Scientist: The target is phytanoyl-CoA dioxygenase from Pseudoalteromonas luteoviolacea: MTQLAAHLLGRKAYLVRAILFNKSASNNWAVPWHQDKTVSVSQQFFMKGWRSWSIKEGVHHAQPSIDFLNQMVTLRLHLNDTDRKNGCLKVIPASHQLGLLSVGAIKTCVEKQSAFNCKMSTGGLLAMRPRLLHCSEKLLSPSQRSVVHLEYSCFELPMGIFWA

The starting design is an 86-residue minibinder: MSPEEELERLRKRLKEALENGGSPEELVRLFEALLRVGRSFDAEDRSAFMRGLLRELDRFRRRSNRPFREVLGDAPEILEDFDFNR

What is the site like?

Colleague: It consists of largely hydrophobic strands bordered by loops and helices. All structures and binding effects here are predictions from modelled interfaces, not measurements. The starting design has no reliable pose and is our first reference, the design to beat.

Scientist: The first step changes binder Glu70 to Lys in the first strand and Asp74 to Tyr in a loop, neither with assignable contacts. Is predicted binding better, or not?

Colleague: Not better; about unchanged. There is still no reliable pose to interpret, and neither substitution is kept.

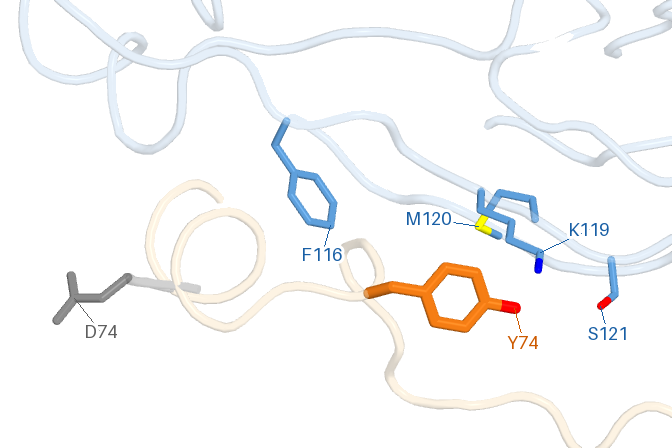
Binder Asp74 (gray, overlaid on the new pose) to Tyr (orange), with target Phe116, Lys119, Met120 and Ser121 in blue. Only one of the repeated predictions is pictured each time, with dashes for its possible hydrogen bonds; some don't hold up in repeat predictions, and the text doesn't count them.

Scientist: Binder Glu32, in the second helix, also has no assignable partner. Is Glu32 to Gln tolerated without loss of affinity?

Colleague: No, predicted affinity drops, so glutamate stays. Losing the charge may matter, but the pose remains too uncertain to say why.

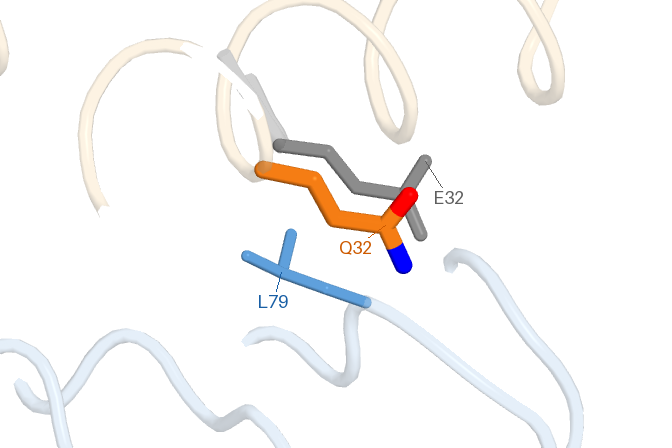
Binder Glu32 to Gln, overlaid, with target Leu79.

Scientist: What is your best estimate for binder Glu32 to Asp: does it strengthen, weaken or preserve binding?

Colleague: Strengthens, by this estimate, and this becomes the reference. A credible pose appears, with Asp32 grazing target Leu20. Given the glutamine result, a short acidic side chain may suit this position, though so faint a contact hardly explains the gain.

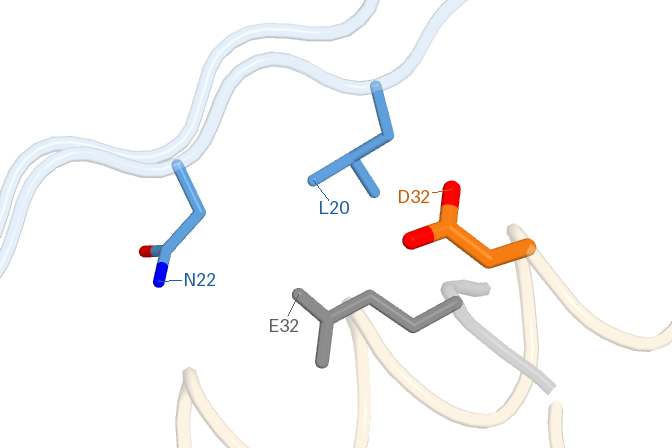
Binder Glu32 to Asp, with target Leu20 and Asn22.

Scientist: Binder Leu79, in the second strand, rests against target Phe116. Is the Leu79 to Ala variant a poorer binder than the reference?

Colleague: No, it is predicted to be equivalent, and is not kept. Alanine makes no lasting contact, suggesting that the leucine's packing contributes little.

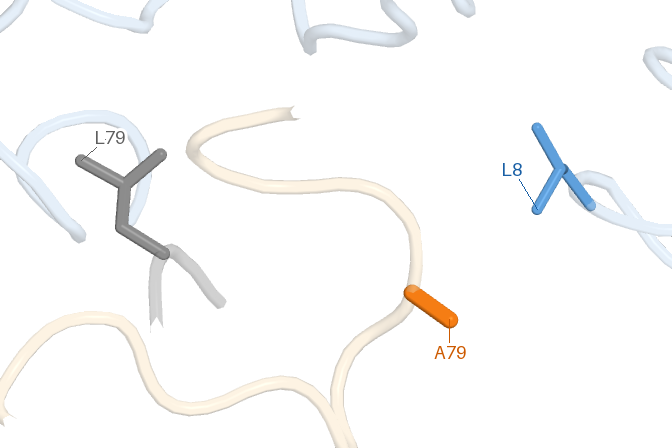
Binder Leu79 to Ala, overlaid, with target Leu8.

Scientist: Binder Val28, in the second helix, sits against target Leu20 and Asn22. How does Val28 to Ala stack up against the reference?

Colleague: Ahead in predicted binding, so it carries forward. Ala28 retains only the Leu20 contact. Binder Pro24 shifts from target Gln144 to Asn80, and binder Arg66 leaves target Ser121. A smaller side chain probably lets the helix settle more comfortably.

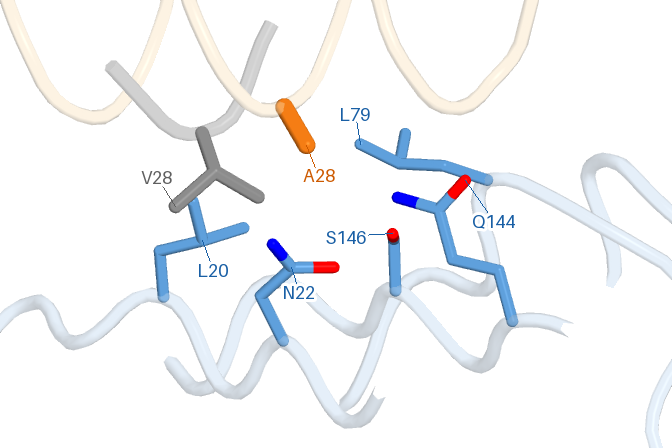
Binder Val28 to Ala, with target Leu20, Asn22 and Gln144.

Scientist: Binder Leu35, in the second helix, contacts target Ala18 and Ile19; binder Leu57, in the third, contacts target Met1 and Leu77. Is binding better after Leu35 to Ile with Leu57 to Ala?

Colleague: Better, yes, as modelled, and both are kept. Ile35 adds target Leu20 to the earlier contacts, while Ala57 only brushes its old partners. Elsewhere, binder Ala43 and Arg46 reach target Ala164, binder Leu54 moves from target Leu150 to Leu15, and binder Phe31 leaves target Leu20. Isoleucine's branching may fit the strand better, or alanine may relieve crowding; this step cannot separate them.

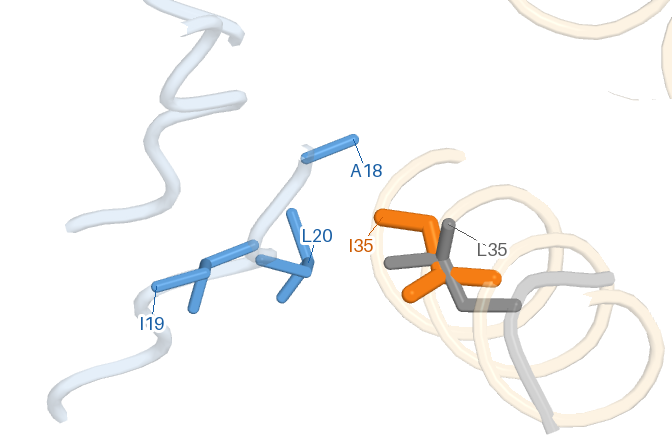
Binder Leu35 to Ile, with target Ala18, Ile19 and Leu20.

Scientist: Next come binder Asp32 to Arg, Arg61 to Leu and Phe82 to Asp. Asp32 now leans on target Leu20. Arg61, in the third helix, hydrogen-bonds to target Gly123's backbone and lies against target Leu125, while loop residue Phe82 has no regular partner. Are these tolerated without loss of affinity?

Colleague: No, predicted affinity falls sharply, and the reference stands. The pose becomes unreliable. Reversing the charge at 32 or removing arginine's hydrogen bond could be responsible, but neither is isolated.

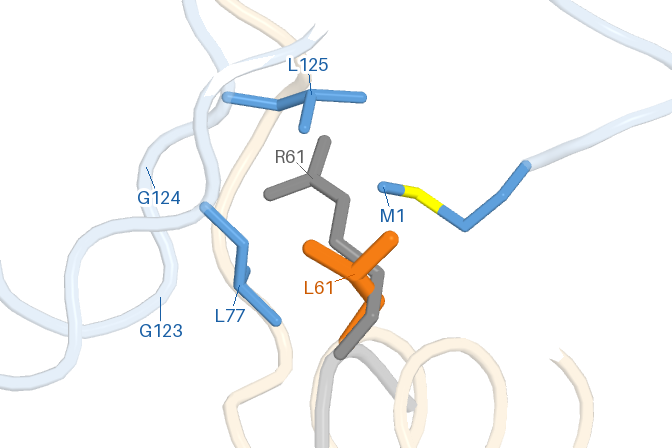
Binder Arg61 to Leu, with target Gly123, Gly124 and Leu125.

Scientist: Binder Arg69, in the first strand, makes no consistent target contact. Would you estimate that Arg69 to Val strengthens, weakens or preserves binding?

Colleague: Preserves it, by this estimate, so the reference stays. Val69 meets target Met120 and forms backbone hydrogen bonds with target Leu125 and Ala127. Valine suits strands, but these contacts bring no evident gain.

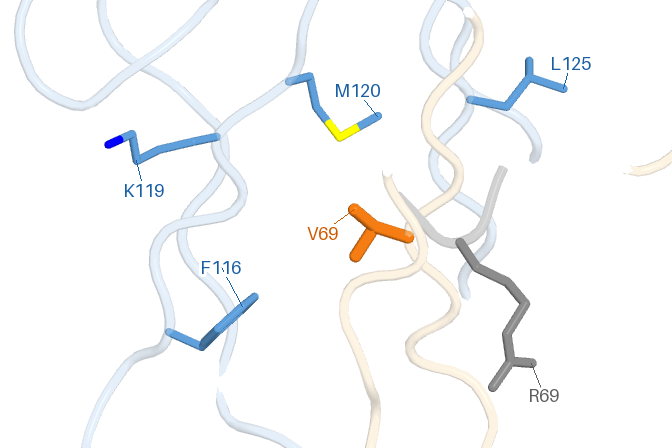
Binder Arg69 to Val, overlaid, with target Phe116, Met120 and Leu125.

Scientist: Now binder Arg69 to Val comes with Met50 to Arg and Asp81 to Glu. Met50, in the third helix, touches target Leu15; Asp81, in a loop, has no stable partner. Is this variant a poorer binder than the reference?

Colleague: No, it is predicted to be far better, and all three carry forward. Arg50 still touches target Leu15 and adds hydrogen bonds to the backbones of target Leu15 and Trp163. Val69 nestles against target Leu4 and Leu125, while Glu81 remains unengaged. Since valine alone changes little, arginine is the likeliest contributor, its long stem preserving packing while its tip donates hydrogen bonds. The substitutions could also act together.

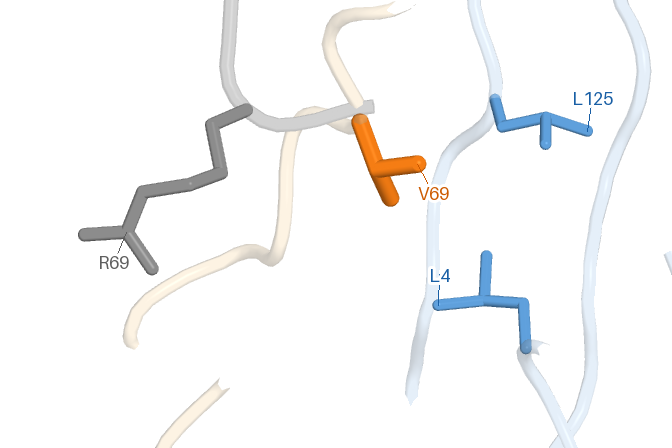
Binder Arg69 to Val, with target Leu4 and Leu125.

Scientist: The binder's terminal Arg86 has no persistent contact. How does Arg86 to Gln compare with the reference?

Colleague: Roughly level in predicted binding, and it is not adopted. Gln86 skims target Gln3, binder Phe60 gains target Thr122, and binder Arg66 loses target Gly123. This terminus seems to matter little.

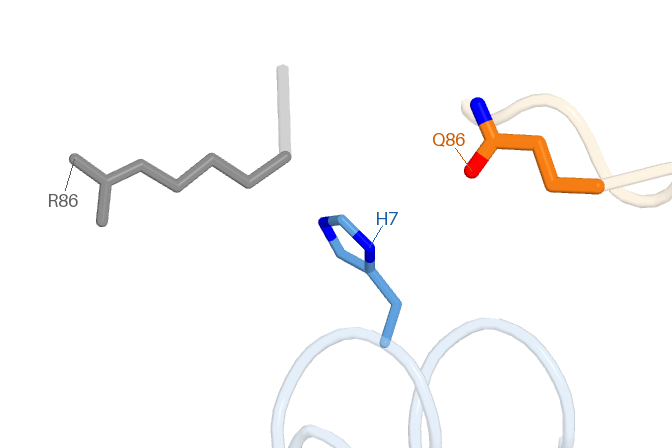
Binder Arg86 to Gln, overlaid, with target His7.

Scientist: Binder Glu70 lies against target Met120 and pairs its backbone with target Leu125 and Ala127. Is binding better after Glu70 to Leu, or not?

Colleague: Better, yes, by prediction, making this the reference. Leu70 keeps those interactions and adds target Cys118, while binder Phe60 picks up target Thr122. Leucine probably suits the nonpolar, sulfur-containing neighbours better than a charged side chain does.

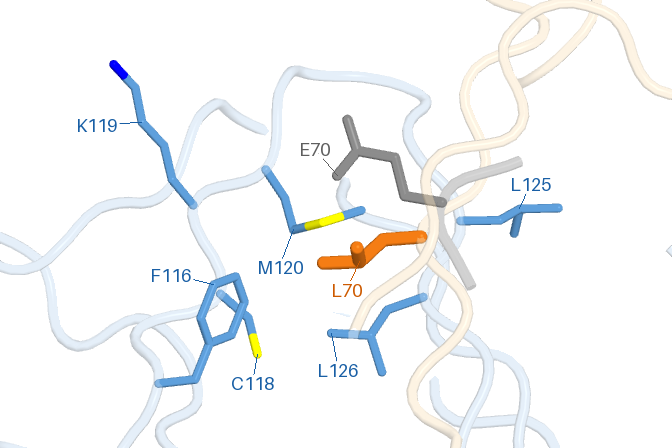
Binder Glu70 to Leu, with target Cys118, Met120 and Leu125.

Scientist: In the binder's loops, Glu44 contacts target Phe162, and Phe84 contacts target Gln3 and Leu4. In its third helix, Leu53 just reaches target Leu15, Ala18 and Leu150. Are Glu44 to Tyr, Leu53 to Asn and Phe84 to Tyr tolerated together?

Colleague: No, much of the predicted affinity is lost, and none is kept. No dependable pose remains. Polar asparagine might destabilize the helix beside a hydrophobic patch, though either tyrosine could also interfere.

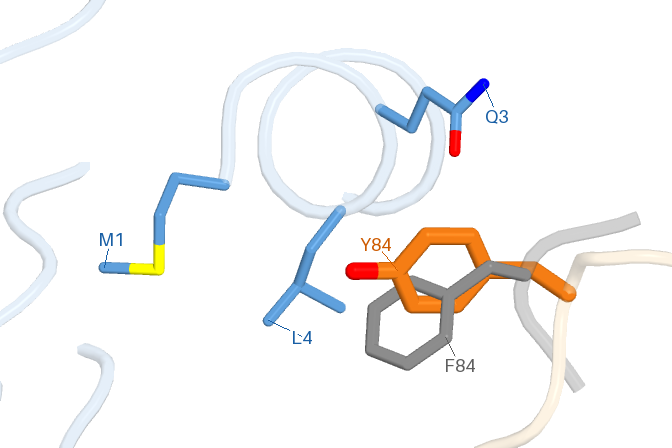
Binder Phe84 to Tyr, with target Met1, Gln3 and Leu4.

Scientist: Binder Ser64, in the third helix, lightly touches target Thr122 and Gly123. Does Ser64 to Ala strengthen, weaken or preserve binding?

Colleague: Preserves it, by this estimate, leaving the reference unchanged. Alanine makes the same light contacts, so the hydroxyl appears dispensable.

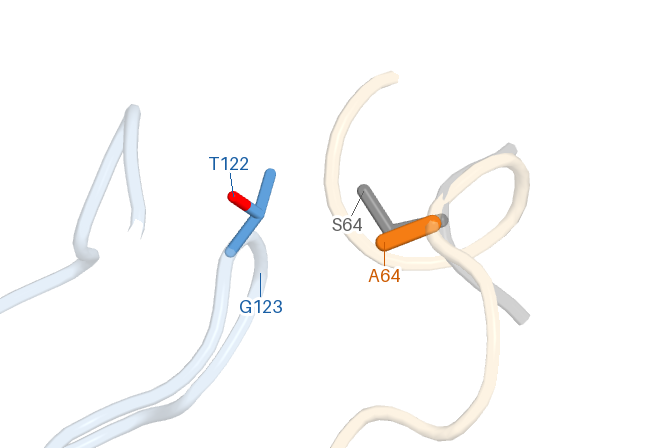
Binder Ser64 to Ala, with target Thr122 and Gly123.

Scientist: Binder loop residue Ala43 rests on target Ser42, while binder Arg61 and Phe84 retain the contacts described earlier. Do Ala43 to Val, Arg61 to Gly and Phe84 to Ser together make a poorer binder?

Colleague: Yes, far poorer in the prediction, so all are dropped. The binder can no longer be placed reliably. Glycine removes arginine's hydrogen bond and may loosen the helix, serine gives up aromatic packing, and valine might crowd the loop. Their individual shares are unknown.

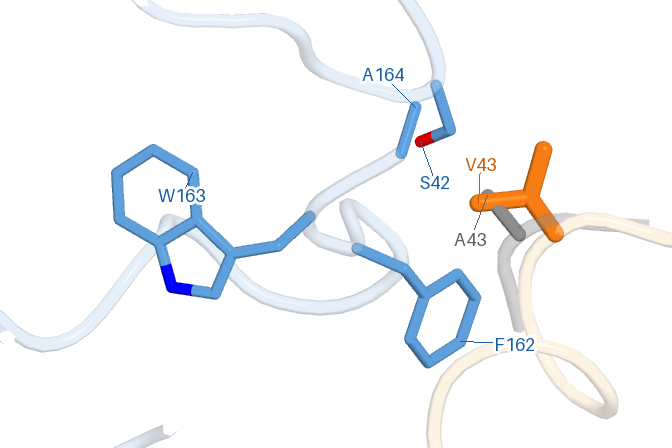
Binder Ala43 to Val, with target Ser42, Phe162, Trp163 and Ala164.

Scientist: Binder Leu27, in the second helix, grazes target Leu79. How does Leu27 to Phe stack up against the reference?

Colleague: Behind it in predicted binding, so leucine stays. The ring still only grazes target Leu79, and binder Arg50 loses its hydrogen bond to target Leu15. The extra bulk may shift how the helices sit.

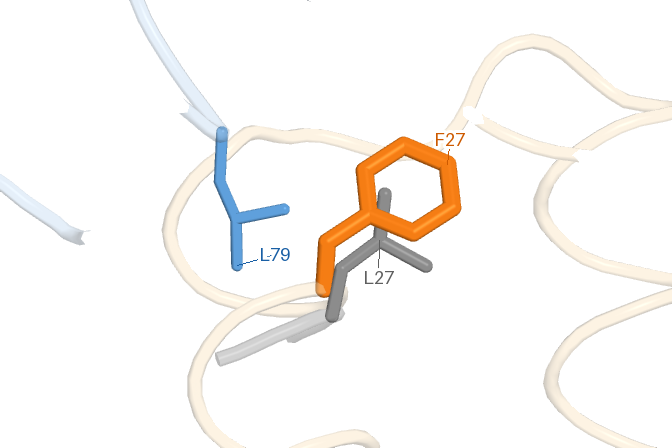
Binder Leu27 to Phe, with target Leu79.

Scientist: Binder Ala28 sits against target Leu20. Is binding better after Ala28 to Gln, or not?

Colleague: Not. It is predicted to be far worse, so alanine stays. Gln28 hydrogen-bonds to target Asn22, as does binder Pro24's backbone. However, Pro24 returns from target Asn80 to Gln144, binder Phe31 loses target Leu79, and binder Asp32 loses target Leu20. With alanine also outperforming valine, space here seems tight, and new hydrogen bonds apparently cannot repay the disturbed packing.

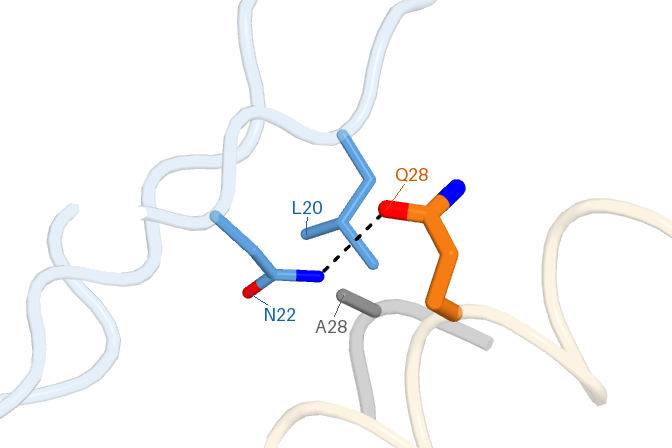
Binder Ala28 to Gln, overlaid, with target Leu20 and Asn22.

Scientist: Which design is best overall?

Colleague: The one combining Val28 to Ala, Glu32 to Asp, Leu35 to Ile, Met50 to Arg, Leu57 to Ala, Arg69 to Val, Glu70 to Leu and Asp81 to Glu. Its interface is confidently modelled, and it is predicted to bind far better than the start: MSPEEELERLRKRLKEALENGGSPEELARLFDALIRVGRSFDAEDRSAFRRGLLREADRFRRRSNRPFVLVLGDAPEILEEFDFNR

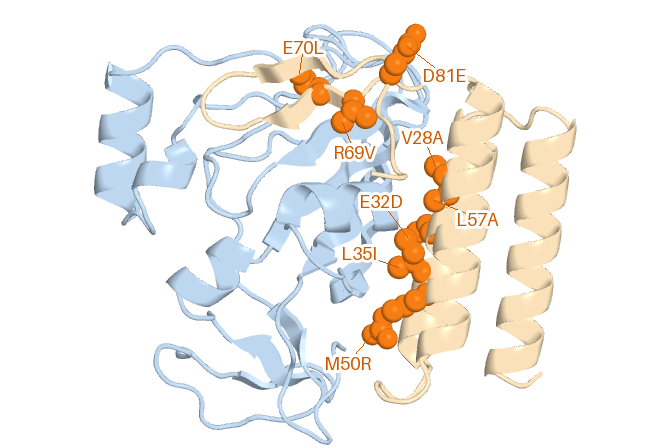
The final complex, with the target pale blue, the binder pale orange and the substituted side chains as orange spheres.

Scientist: What does this target want from a binder?

Colleague: The predictions favor a helix fitted closely against target Leu20, with a small residue at binder position 28, a short acidic one at 32 and a branched hydrophobic one at 35. In the next helix, they favor arginines at 50 and 61 reaching the target's backbone, though the evidence for these and for 35 comes from combined substitutions.

They also favor a hydrophobic binder segment, Phe68, Val69, Leu70 and Leu72, whose backbone pairs with target Leu125 and Ala127. Binder Phe31 and Phe60 cover target Leu79, and binder Phe82 and Phe84 cover target Leu4, although none of these rings is tested alone.

The predictions argue against extra bulk at binder positions 27 and 28, glutamine at 32 and, less certainly, removing Arg61 or making Leu53 or Phe84 more polar.